Scientist: This site on a cyanobacterial TOBE domain-containing protein mixes hydrophobic strand residues, polar loops and several arginines. How can an antibody Fv satisfy all three?

The target is: MNLLTLRCEQQAALFAHLRLPLPKAMGDPREVVLGIRPEHLCLLEKEDAQGVRGTVDLVENLGMSRLLRIKVEGYDLRLRMLLPADQPWSGEAVIFGVPRDRLHWFDSQTQVRWG

The starting design, numbered sequentially along each chain, is: VH: QVQLQQSGAELVKPGASVKISCKASGVTFTDDSINWVKQRPGKGLEWIGQIIPRSGKTNYNGKFKGKATLTADKSSSTAYMQLSSLSSEDSAVYFCARPHRSSDNRLEMYWGQGTSVTVSS VL: DIQMTQTTSSLSASLGDRVTISCRASQDTYDMLNWYQQKPDGTVKLLIYYADDLKSGVPSRFSGSGSGTDYSLTISNLEQEDIATYFCQQMDKLPLTFGGGTKLEIK

Colleague: We can compare variants, though the structures and their effects on binding are all computed, never measured.

Scientist: Heavy-chain Ile52 grazes target Gln109 and Thr110, while heavy-chain Arg101 hydrogen-bonds to target Ser108's backbone. Would I52V with R101V be expected to raise or lower binding?

Colleague: Raise it, most likely, so this becomes the working design. The pose shifts, with Val52 against target Gln109 and Val101 against target Leu3 and Val33. Valine plausibly suits that hydrophobic patch, but the substitutions share the credit.

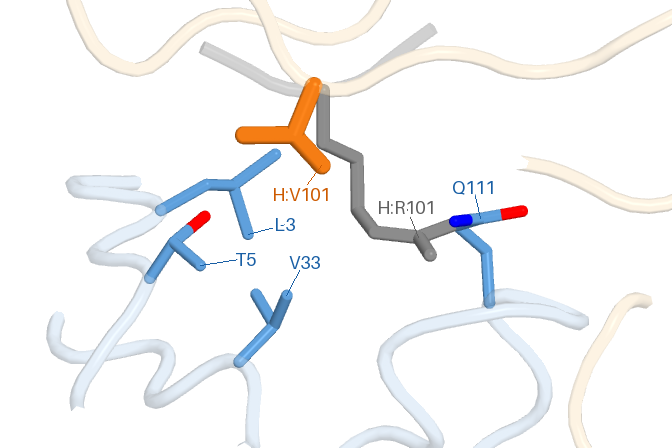
Heavy-chain R101V near target Leu3, Val33 and Gln111, with the old binder laid onto the new pose (old side chain gray, new orange, target blue). Here and below, any dashes link polar atoms that lie close in one sampled model; the text follows the consensus of the predictions, so the two can differ.

Scientist: Heavy-chain Val101 now occupies that patch, and light-chain Asp53 hydrogen-bonds to target Met1's backbone. Say whether V101L with D53L raises predicted binding.

Colleague: It doesn't; it lowers it sharply, and no reliable pose emerges. Leucine might crowd the patch, and at light-chain 53 it cannot make a side-chain hydrogen bond.

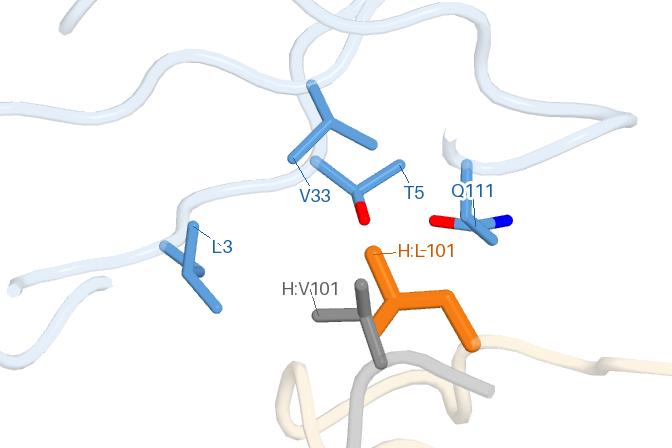
Heavy-chain V101L beside target Leu3, Thr5, Val33 and Gln111.

Scientist: Light-chain Met32 rests against target His104, Phe106 and Arg113. Is the modelled interaction reinforced by M32Y?

Colleague: Yes, likely reinforced, and it joins the working design. Tyr32 contacts target Phe106, Gln111, Val112 and Arg113, and hydrogen-bonds to Gln111's backbone. Tyrosine probably fits because it combines a broad packing surface with a polar tip.

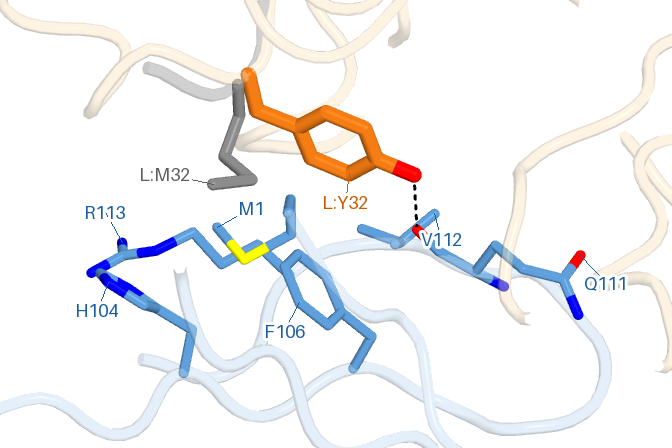
Light-chain M32Y among target His104, Phe106, Gln111, Val112 and Arg113.

Scientist: Heavy-chain Pro99 and Leu107 both lie against target Gln111. Verdict on P99Y with L107I?

Colleague: Strongly detrimental, by prediction. Tyr99 still meets Gln111 and Ile107 moves to target Leu3, but heavy-chain Val101 loses target Val33 and Gln111. The pair may distort CDR-H3.

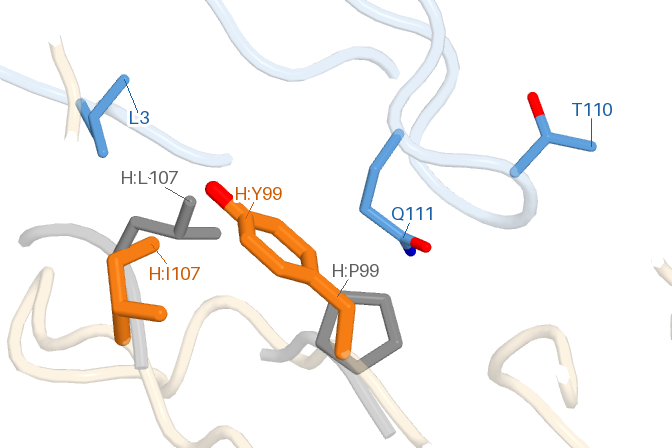
Heavy-chain P99Y and L107I near target Leu3, Thr110 and Gln111.

Scientist: Take heavy-chain Pro99 alone, against target Gln111. Tell me whether P99I gains or loses predicted affinity.

Colleague: It loses affinity. Ile99 keeps the contact, but heavy-chain Asp32 and Val101 both lose theirs with Gln111. Proline's compact, rigid ring probably helps hold its neighbours in place.

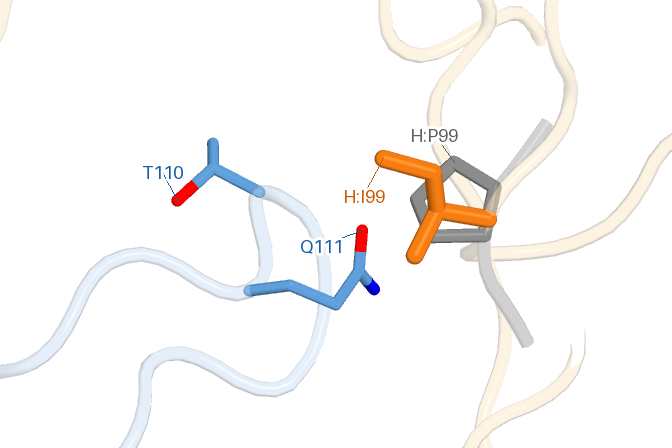
Heavy-chain P99I beside target Thr110 and Gln111.

Scientist: Heavy-chain Asn105 lies along target Leu3 and Leu4, hydrogen-bonding to the backbones of Leu3 and Arg78. Does N105F, with P99R at that Gln111 contact, make a better binder?

Colleague: No, a much worse one is predicted, without a trustworthy pose. Phenylalanine lacks asparagine's hydrogen-bonding amide, and proline is gone again, so either could be responsible.

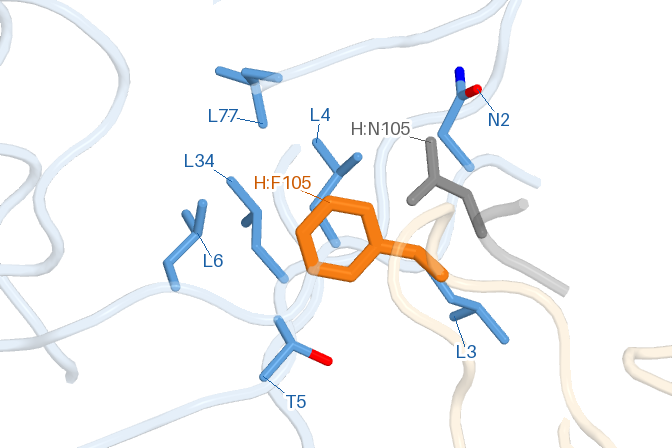
Heavy-chain N105F near target Leu3, Leu4 and Thr5, with the variant laid onto the earlier pose.

Scientist: Heavy-chain Asp104 forms a salt bridge with target Arg80, and light-chain Leu94 contacts target Val112. Should D104S with L94A raise or lower binding?

Colleague: Lower it, most likely. Neither new residue keeps a steady contact, though light-chain Leu96 picks up Val112. Giving up both a charge pair and hydrophobic packing presumably costs more than that recovers.

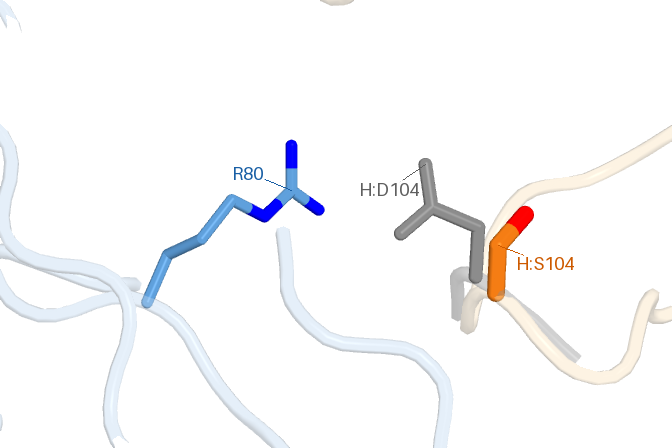
Heavy-chain D104S beside target Arg80.

Scientist: Heavy-chain Ser33 pairs backbones with target Gln109 and touches Thr110. Say whether S33L raises predicted binding when heavy-chain D104F also replaces Arg80's partner.

Colleague: It doesn't; binding falls steeply and the pose becomes uncertain. Leucine may be too bulky for so close an approach, and phenylalanine cannot form the salt bridge.

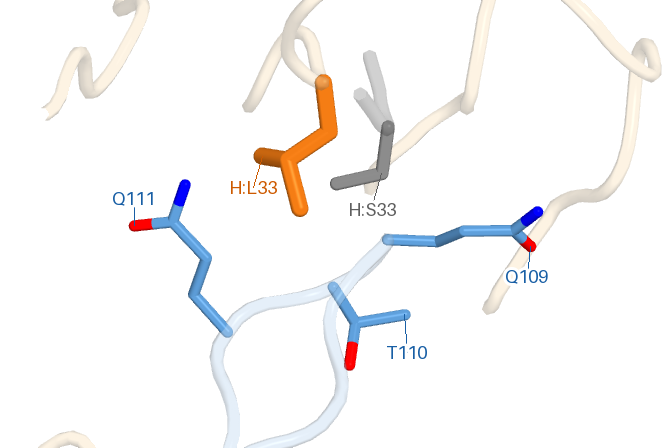
Heavy-chain S33L beside target Gln109, Thr110 and Gln111.

Scientist: Heavy-chain Asp32 hydrogen-bonds to target Gln111, while light-chain Leu96 only brushes target Val112. Is the interaction likely to be reinforced by D32M with L96M?

Colleague: No, likely left as is, so we keep the working design. Met32 settles against target Gln109, and Met96 skims target Thr110. New packing may offset the lost hydrogen bond and some lost CDR-H3 contacts.

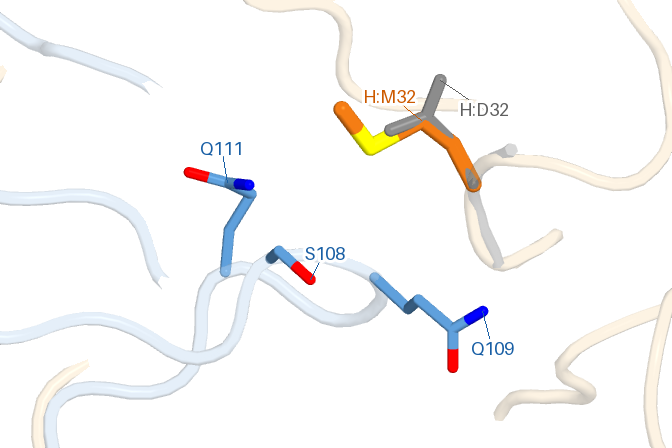
Heavy-chain D32M near target Ser108, Gln109 and Gln111.

Scientist: Light-chain Tyr30 leans on target Arg113, and light-chain Tyr50 on target Met1, Arg37 and Phe106. Verdict on Y30F with Y50W?

Colleague: Detrimental, as modelled. Phe30 keeps Arg113, and Trp50 trades Arg37 for target His104, while light-chain Met91 loses its backbone hydrogen bond to Arg113. The larger ring may displace its neighbours, though it isn't tested alone.

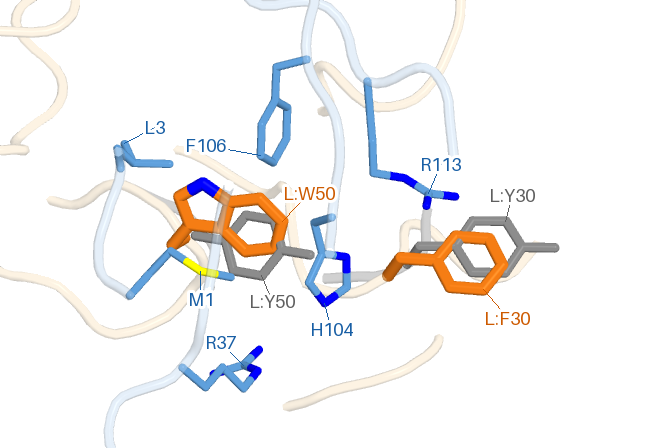
Light-chain Y50W and Y30F near target Met1, Arg37, His104, Phe106 and Arg113.

Scientist: Heavy-chain Gln50 contacts target Thr110, and heavy-chain Asp32 still bonds to target Gln111. Does D32T with Q50T gain or lose predicted affinity?

Colleague: It loses affinity. Both threonines make only glancing contact. They seem to give up the old interactions without adding the packing that methionine offers at heavy-chain 32.

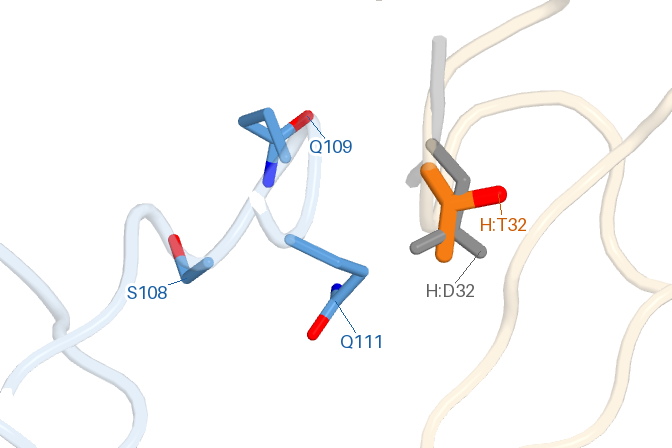
Heavy-chain D32T near target Ser108, Gln109 and Gln111.

Scientist: Light-chain Tyr30 sits against target Arg113, and light-chain Asp53 touches target Met1, bonding to its backbone. Does Y30D with D53S make a better binder?

Colleague: Yes, by prediction it does, and both enter the working design. Asp30 adds a salt bridge and a backbone hydrogen bond with Arg113, while Ser53 keeps the Met1 bond. Light-chain Tyr49 and Tyr50 gain hydrogen bonds too. Charge pairing is a plausible cause, but neither substitution is isolated.

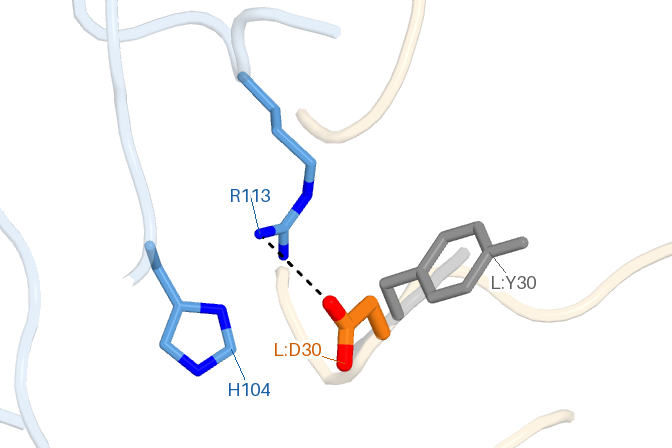
Light-chain Y30D beside target His104 and Arg113.

Scientist: Heavy-chain Arg106 lies near the like-charged target Arg80, and light-chain Asp31 forms a salt bridge with target Arg37. Would R106K with D31E be expected to raise or lower binding?

Colleague: Neither; it would likely leave binding unchanged. Both charges are conserved, so the bridge and presumably the repulsion persist.

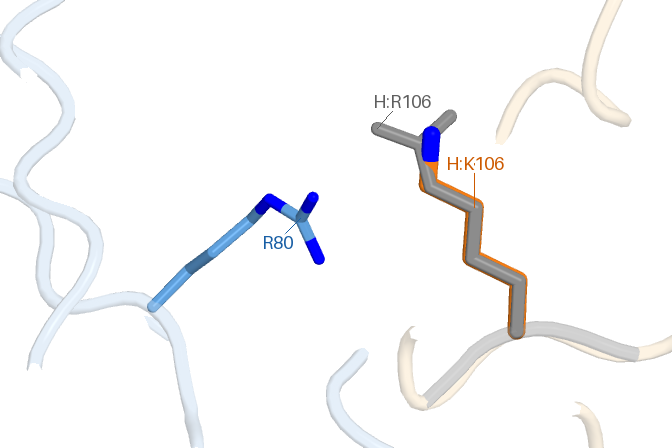
Heavy-chain R106K beside target Arg80.

Scientist: Heavy-chain Ser55 has no lasting target contact. Say whether S55N raises predicted binding alongside light-chain D31E, at the Arg37 bridge.

Colleague: It doesn't; binding is flat. Asn55 doesn't engage the target either, and Glu31 maintains the bridge.

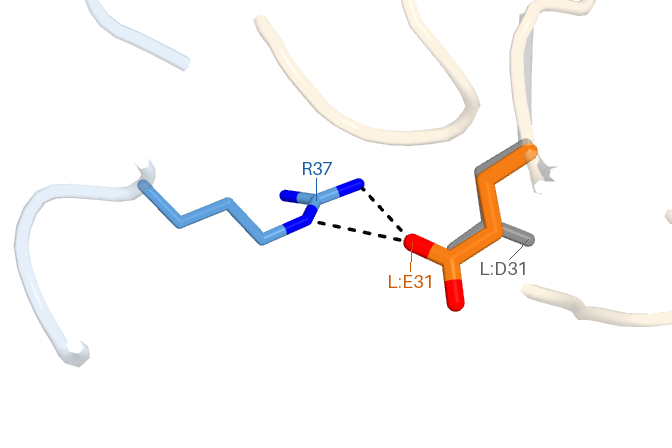
Light-chain D31E beside target Arg37.

Scientist: And is the interaction likely reinforced by light-chain D31E alone, replacing that partner of target Arg37?

Colleague: No, likely left as is. The bridge survives, suggesting that either acid's length serves. The working design stands.

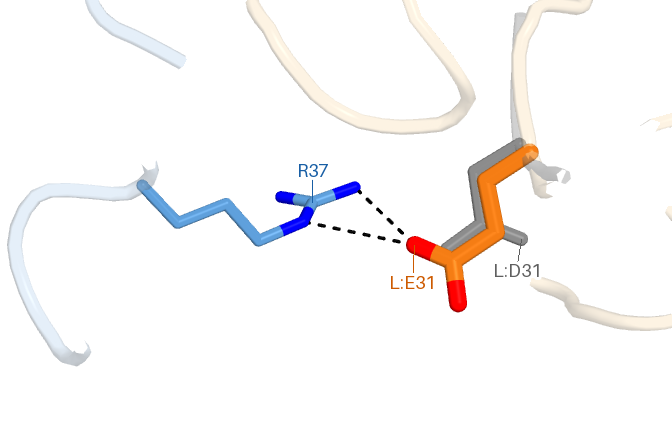
Light-chain D31E with target Arg37.

Scientist: Which design comes out best overall?

Colleague: The one with heavy-chain I52V and R101V and light-chain Y30D, M32Y and D53S, predicted to bind far better than the start.

Its sequence is: VH: QVQLQQSGAELVKPGASVKISCKASGVTFTDDSINWVKQRPGKGLEWIGQIVPRSGKTNYNGKFKGKATLTADKSSSTAYMQLSSLSSEDSAVYFCARPHVSSDNRLEMYWGQGTSVTVSS VL: DIQMTQTTSSLSASLGDRVTISCRASQDTDDYLNWYQQKPDGTVKLLIYYADSLKSGVPSRFSGSGSGTDYSLTISNLEQEDIATYFCQQMDKLPLTFGGGTKLEIK

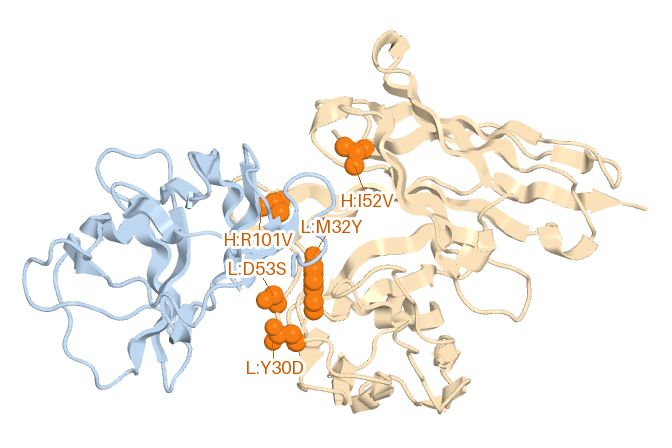
The final complex, with the target pale blue, the binder pale orange and the changed side chains as orange spheres.

Scientist: So what does this target want?

Colleague: The predictions favor acids facing its arginines: light-chain Asp30 and Asp92 at Arg113, either acid at light-chain 31 for Arg37, and heavy-chain Asp104 at Arg69 and Arg80. For packing, they favor heavy-chain Val101 on target Leu3 and Val33, light-chain Tyr32 and Tyr50 around target Phe106, and light-chain Leu94 on target Val112. Heavy-chain Ser33 and Asn105 and light-chain Ser53 supply compact polar partners for the target's backbone, while heavy-chain Pro99 seems to organize contacts around target Gln111.

They disfavor replacing that proline. With less certainty, since those substitutions come in pairs, they also disfavor shortening side chains that reach the target and putting bulky hydrophobic residues where small polar ones form bonds.